# A nanobody against bile acid 7-alpha dehydratase

The target was a bacterial bile acid 7-alpha dehydratase.

Target sequence: MKTLLRKPSGNTLENVTDKFSIKELIEFERFCRDNSQWEEMKKCFAENSTVTISWFKGSGHGFVDASSKMETYAPHKLFDTLVWLNNDKAVAITMATIQIRQEIQGHLLELQSDVKLLYKTQKINGLWSIISMEGIYEKDALIPVSPSDGIIIPKEEIAKFRPSYANMSYALSKSGYTVDVNLPGIDKPESVAKLYQESEEWLNS

Starting nanobody (both chains numbered sequentially): QVQLVETGGGLVQPGGSLRLSCTASGFTFSYFDMTWYRQAPGKQRELVAVINHLGNSTNYTDSVRGRFTISRDNTKNMVYLQMNSLKPEDTAVYYCNVFGRNSWGQGTQVTVSS

The predicted pose of the binder on its target:
């Protein structure tokens, strides 16, 4: 069964209301991060929730705390959120570009990383909450903000990392973060397929 | 301020055992996955073990699987590494850390020598 590769179904009145609530929850969570609304961001995550992304692995509340301590502002562009709903459980996939400005070797650079964020959500006491968030990495670029900058980063420094998030991995390592090398990415299609399969199994359980 | 203090290292003969401890303070310990790393002289620091924030999922590098056991006590803000069947190649400085964090303390020296 390949539910997450098919158009979401079930647009009854009740389901449309739930799908809207889930989309708003997911998008509000990223909005909270981008606008430093840490207490509201924390309320989006269930108490036993988890987050697994390139620079963080732990509880959802821990992710909020860790996010509040990052020194750079990293606004997200969100494009679409698709929701697969089954009663009180849903999988939501948000297409996003992560945009981080960071000084490297005295030059201001912008990281643009295209990702999918896969959320598992559950209705708890009548309210939808995030149970887990996982990153699926696609491609990225690291770009001088000023076109006249002459910064050169040797190719071998980037090539140490996985192609789907190599520039992000490089930038994170320069900001003092350890990079998780085992995340889902399109450079390892089996890793994406496995996450989709596990998420479908969770959704139908 | 995250503070992590490693203890329990020492000199041990091949086949022996040691238990490393890590005391955490300055953050909400139960929110974070925790790691042990080691660094042998002249080599890069390498991941040894990971334990999730709930303590119910672990993973190990292949060279220590079956010999080392990572555990945690969220009520005491402690993480442990039980090291059994020690080999000379396990000789290193051992560090605990929060997953994703790239700032390191002094660690604790483990020396396996006949």
């Amino acid at each position: 069964m390949k539910t997450l590769l098919r158009k979401p179904s079930g647009n009854t009145l009740e389901n449309v209301t739930d799908k809207f609530s889930i989309k708003e929850l997911i998008e509000f969570e990223r909005f909270c991060r981008d606008n430093s609304q840490w207490e509201e961001m924390k309320k989006c995550f269930a108490e036993n929730s988890t987050v697994t992304i390139s620079w963080f692995k732990g509880s959802g509340h821990g992710f909020v705390d860790a996010s509040s301590k990052m020194e750079t502002y990293a606004p997200h562009k969100l494009f679409d959120t698709l929701v697969w709903l089954n009663n009180d459980k849903a999988v939501a996939i948000t297409m996003a570009t992560i945009q981080i400005r960071q000084e490297i070797q005295g030059h201001l650079l912008e990281l643009q990383s295209d990702v999918k964020l896969l959320y598992k959500t559950q209705k708890i006491n009548g309210l939808w909450s995030i149970i887990s968030m996982e990153g699926i990495y696609e491609k990225d670029a690291l770009i001088p903000v000023s076109p006249s900058d002459g910064i050169i980063i040797p190719k071998e420094e980037i090539a140490k990392f996985r192609p789907s998030y190599a520039n992000m991995s490089y930038a994170l390592s320069k900001s003092g973060y350890t990079v998780d090398v085992n995340l889902p990415g399109i450079d390892k299609p089996e890793s994406v397929a496995k996450l989709y399969q596990e998420s479908e199994e969770w959704l139908n359980s | 301020q995250v503070q992590l203090v490693e203890t329990g290292g020492g000199l041990v003969q091949p086949g022996g055992s040691l238990r490393l401890s890590c005391t955490a303070s300055g953050f909400t310990f139960s929110y974070f996955d925790m790691t042990w790393y080691r660094q042998a002289p002249g080599k890069q620091r390498e991941l040894v073990a990971v334990i999730n924030h709930l303590g119910n999922s672990t993973n190990y590098t292949d060279s220590v699987r079956g010999r080392f056991t990572i555990s945690r006590d969220n009520t005491k803000n402690m993480v442990y590494l039980q090291m059994n069947s020690l080999k000379p190649e396990d000789t290193a400085v051992y560090y605990c850390n929060v997953f994703g964090r790239n700032s390191w303390g002094q660690g604790t020296q483990v020396t396996v020598s006949s």

All structures and binding outcomes here were computed, and none came from an assay.

## CDR1 and the target strand at K57

The first step was D33F in the binder's CDR1, where D33 had lain against target K57 and shared a main-chain hydrogen bond with it. The predicted effect on binding was favorable, and the variant became the template, the design on which later substitutions were made. F33 kept both interactions and also covered target T50 and G58, probably because a flat ring suits the exposed surface over a strand glycine. Nearby, binder H53 gained a hydrogen bond to the backbone of target S49, while binder Y31 lost one to target S59.

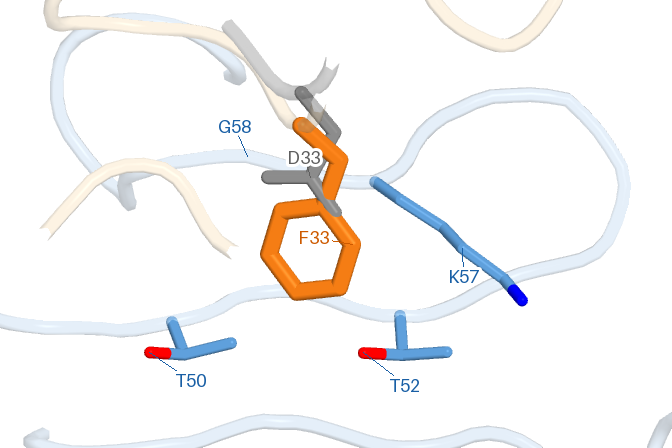
D33F beside target T50, T52, K57 and G58, with the old side chain gray, the new one orange and target residues blue. These views use one predicted model apiece and draw its polar contacts as dashes; only those that persist from model to model count as bonds in the text.

## CDR3 positions 99 and 100

Next came F99L, replacing a CDR3 ring that had rested on target F56, K57 and D180. Against the template, it was predicted to lose heavily and was dropped. The variant could not be placed reliably on the target, so I could only infer that leucine filled the site less well in this version of the loop.

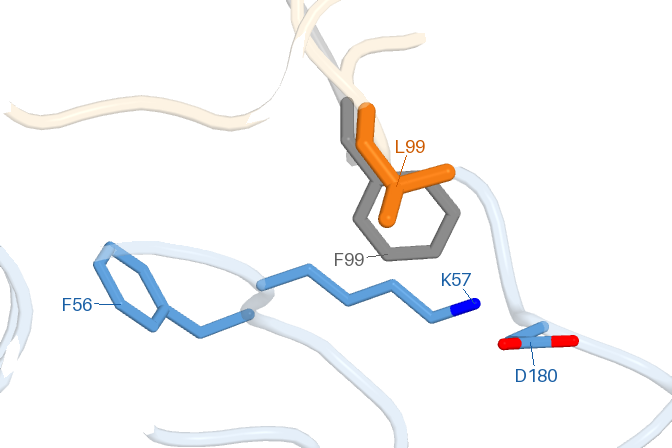
F99L laid onto the template's pose, near target F56, K57 and D180.

F99H put a different ring in place of the same phenylalanine. The modelled complex formed far less readily, and F99 stayed. Again no dependable pose emerged; histidine is smaller and more polar, and may have been a poor partner for target F56.

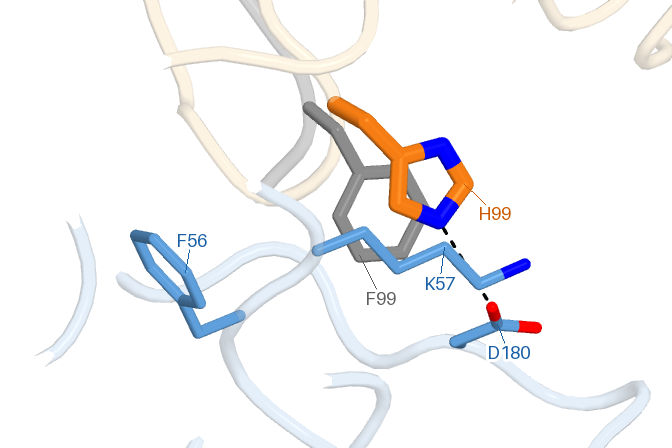
F99H near target F56, K57 and D180.

G100F added a side chain where the binder's glycine had made a main-chain hydrogen bond with target T178. Predicted binding held about steady, so the template was unchanged. F100 reached target W55, A66, K69 and Y177, binder F99 picked up target T178, and binder N102 bonded to the backbone of target G176. These gains may have been offset by the loss of the glycine's bond and of the one from binder H53 to target S49.

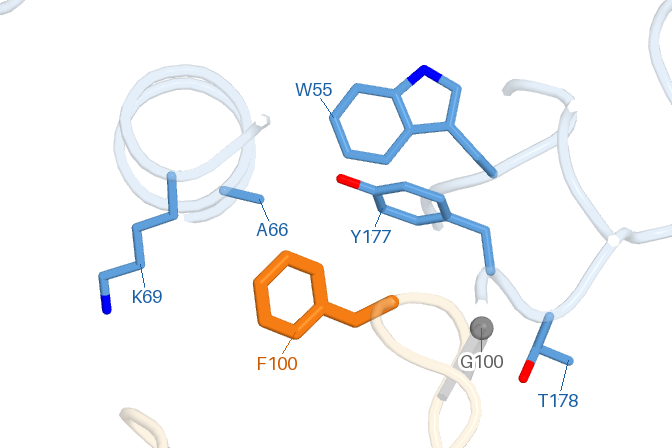
G100F among target W55, A66, K69, Y177 and T178.

## CDR1 and CDR3 around target F56 and K57

F32Y added a hydroxyl to a CDR1 ring that had leaned on target F56. This was likely a better binder by prediction, and it became the template. Y32 still touched F56, with no hydrogen bond to explain the gain. A small shift in seating may have helped, since binder Y31 now met target D65 and binder F99 met target T178, although binder R101 also came near the like charge of target K69.

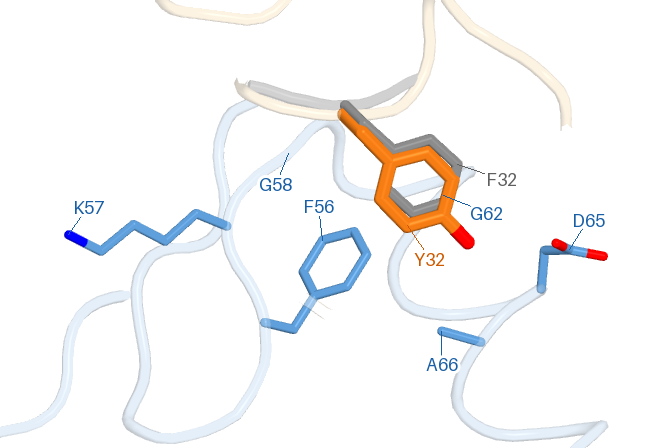
F32Y with target F56, K57, G58, G62, D65 and A66.

F99Y made the same chemical change in CDR3, where F99 now contacted target F56, K57, T178 and D180. The computed affinity was lower, and the substitution was discarded. Y99 hydrogen-bonded to K57 and D180 but gave up F56 and T178. Exposed polar bonds compete with water, and these apparently did not repay the lost packing.

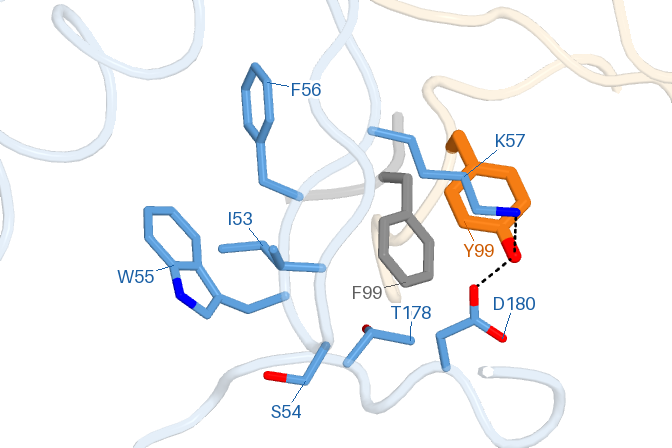
F99Y with target W55, F56, K57, T178 and D180.

F99L was then tried on the Y32 template, removing the ring from those same target residues. The prediction was strongly unfavorable, and F99 was retained. With no credible pose once more, it seemed that the change in CDR1 had not made leucine acceptable.

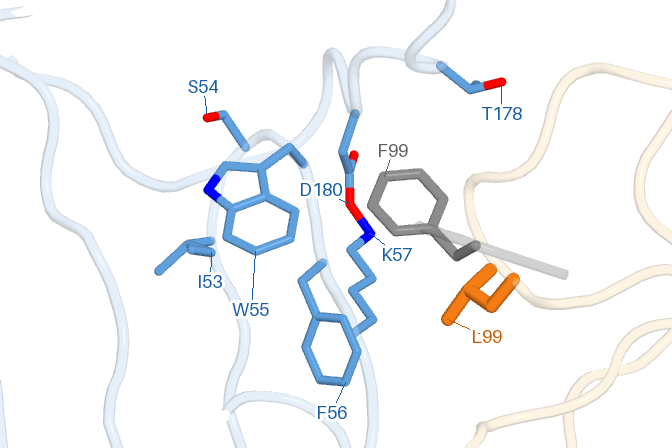
F99L near target W55, F56, K57, T178 and D180.

F33D restored the starting aspartate in place of the ring covering target T50, K57 and G58. It was predicted to lose to the template, which kept F33. D33 held on to K57 alone. Binder F99 came off target T178, but binder G100 and R101 hydrogen-bonded to that threonine, binder N102 bonded to target G176, and the close approach of like charges disappeared. That these gains fell short suggested the ring's coverage mattered more.

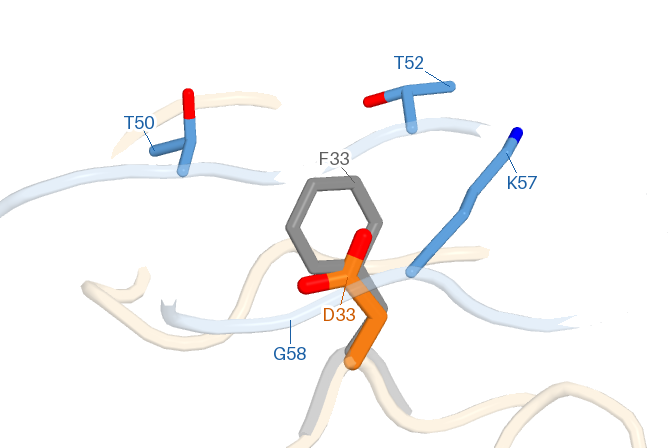
F33D beside target T50, T52, K57 and G58.

## CDR3 and the target loop from G176 to T178

G100F/R101F replaced a glycine that only grazed target W55, F56 and Y177, and an arginine lying near target K69. The modelled complex formed more readily, and both substitutions were carried forward. F100 spread across target S54 through K57, Y177, T178 and D180, whereas F101 just brushed T178 and binder F99 lost that contact. Broader packing and relief of charge repulsion were both plausible causes. G100F alone had tied on an earlier template, so I could not credit either substitution separately.

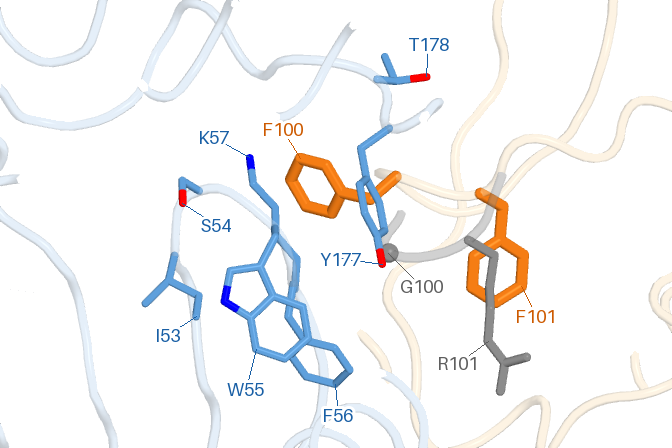
G100F/R101F with target S54, W55, F56, K57, Y177 and T178.

L54N/F99L/F101P changed CDR2 and CDR3 together. Binder L54 had touched target N48, F99 by now rested only on target K57, and F101 had skimmed target T178. Predicted binding improved, and this became the template.

N54 made no lasting contact, but L99 settled against target W55, F56, K57 and Y177, and P101 against G176 and Y177. Binder N102 regained its main-chain bond with target G176, and framework W104 both packed against and hydrogen-bonded to target T178. Meanwhile binder F100 was left at the margin, binder Y31 lost target H61, and binder H53 lost target S49 and T50. Proline restricts the backbone, and a reshaped CDR3 could explain why leucine was now accommodated, though no substitution was isolated.

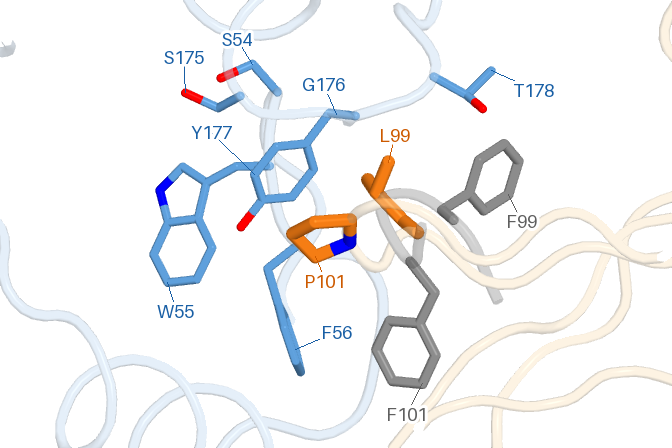
F99L and F101P with target W55, F56, G176, Y177 and T178.

## The CDRs along the target strand and loop

Y32N/L99R replaced the binder's tyrosine on target F56 and its leucine on target W55, F56, K57 and Y177. The result was likely a much poorer binder by prediction, and was set aside. No convincing pose was found. Both hydrophobic partners of F56 had gone, and arginine would have brought positive charge near K57, but either substitution could have been responsible.

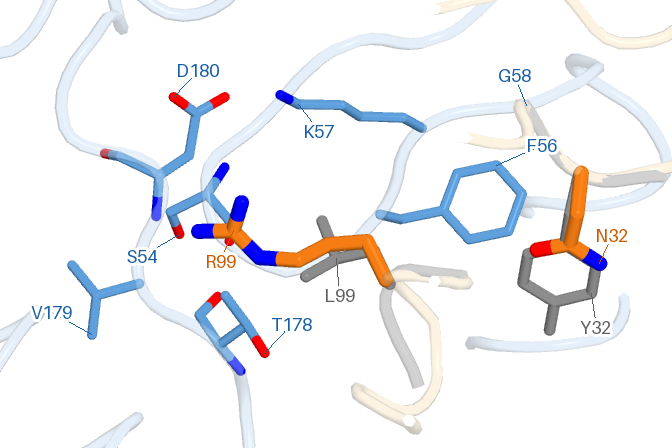
Y32N/L99R laid onto the template's pose, near target F56, K57, G58, T178 and D180.

F33N/P101V exchanged the ring over target T50, K57 and G58, along with the proline against target G176 and Y177. The computed affinity was far lower, and the template stood. N33 kept only K57, as aspartate had, and V101 scarcely reached Y177. Binder L99 slipped off Y177, and binder N102 and W104 lost their hydrogen bonds to the target loop. New contacts from binder Y32, Y37 and H53, to target A66, T178 and G58 respectively, did not compensate. The pair seemed to have loosened the hold on strand and loop at once.

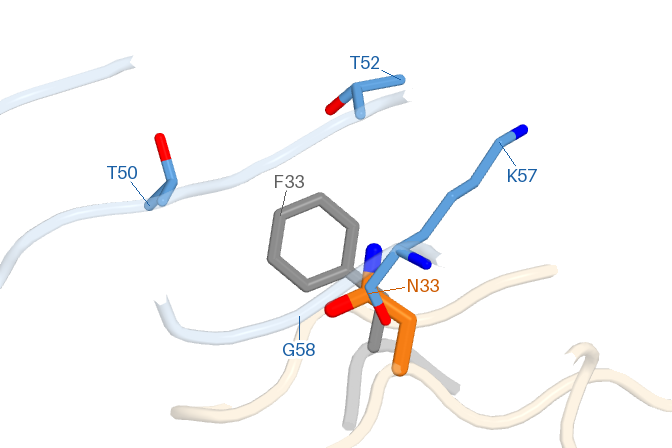
F33N beside target T50, T52, K57 and G58.

H53K altered the CDR2 histidine that lay against target S59. The predicted effect was severely unfavorable, so H53 remained. The variant had no trustworthy pose. A long, charged lysine may have fitted poorly where a compact ring had sat, but so modest a contact hardly explained the size of the loss.

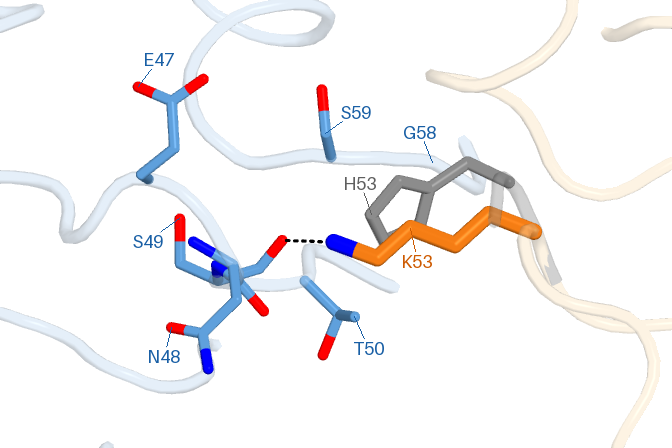
H53K near target N48, S49, T50, G58 and S59.

In Y31I/L99K, the outgoing tyrosine had touched target G62 and D65 and made a main-chain bond with S59, while the leucine had occupied the patch of target W55, F56, K57 and Y177. The pair was predicted to lose by a wide margin and was not kept. Its placement was too uncertain to read contacts from. Lysine, like arginine, may have been unwelcome among aromatic rings beside K57, though losing the Y31 ring could have mattered as much.

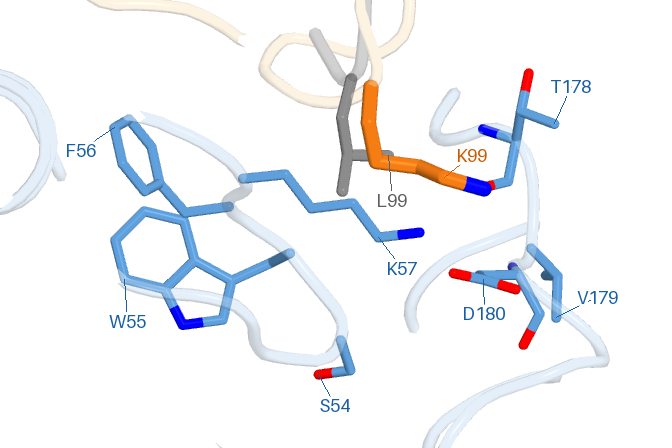
L99K laid onto the template's pose, near target W55, F56, K57, T178 and D180.

F33G/F100R/P101T removed the binder's ring on target T50, K57 and G58, a second ring in only glancing contact with target G176 and Y177, and the proline packed on those two residues. The modelled complex formed much less readily, leaving the template as it was. No pose could be assigned with confidence. Lost coverage of the strand, added charge and a more flexible CDR3 could each have contributed.

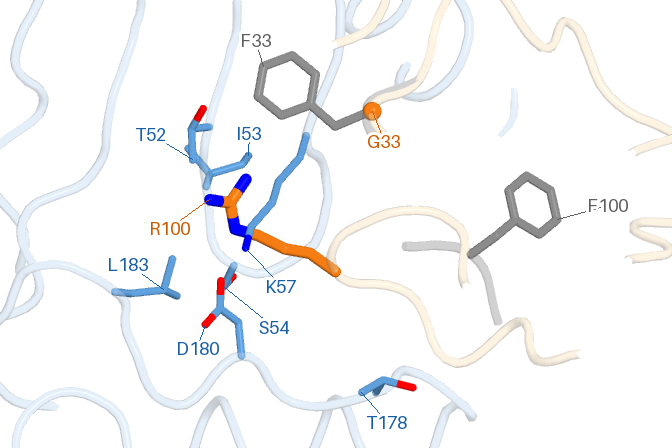
F33G and F100R laid onto the template's pose, near target T52, S54, K57, T178 and D180.

## What the target asks of a binder

The best design came from the L54N/F99L/F101P step and differed from the start by F32Y/D33F/L54N/F99L/G100F/R101P. It was predicted to bind far better than the starting nanobody, with a confidently modelled interface.

Final sequence: QVQLVETGGGLVQPGGSLRLSCTASGFTFSYYFMTWYRQAPGKQRELVAVINHNGNSTNYTDSVRGRFTISRDNTKNMVYLQMNSLKPEDTAVYYCNVLFPNSWGQGTQVTVSS

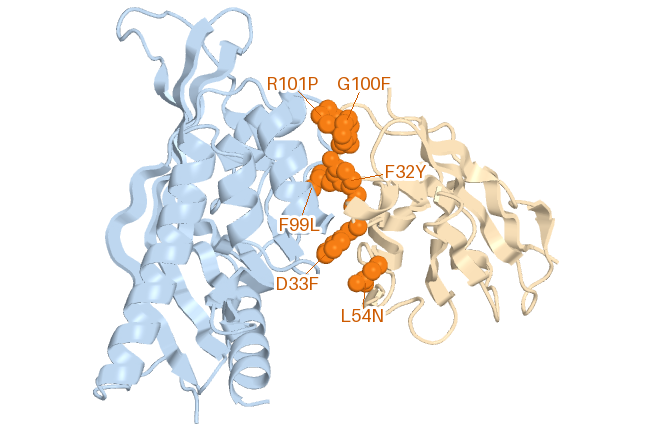
The final complex, with the target pale blue, the binder pale orange and side chains that differ from the start as orange spheres.

The predictions favored aromatic CDR1 side chains along the target's strand, supported by main-chain bonds from binder 31 to target S59 and from binder 33 to target K57. Phenylalanine at 33 had the clearest support, having beaten aspartate in both directions. Tyrosine at 32, against target F56, beat phenylalanine. Binder Y31, which reached the target helix at G62 and D65, and binder H53, on target S59, also looked worth keeping.

In CDR3, the models favored a nonpolar side chain at 99 against target F56 and K57: phenylalanine in the original loop, and leucine only alongside N54, F100 and P101. In that combination, binder P101, N102 and W104 held the target loop from G176 to T178, while N54 and F100 contributed little direct contact.

The predictions argued against small or polar residues at binder 33, lysine at 53, and polar or positively charged residues at 99, although several of these were seen only in combinations. Extra hydrogen bonds generally did not make up for lost nonpolar packing, and a CDR3 substitution had to be judged together with its neighbors.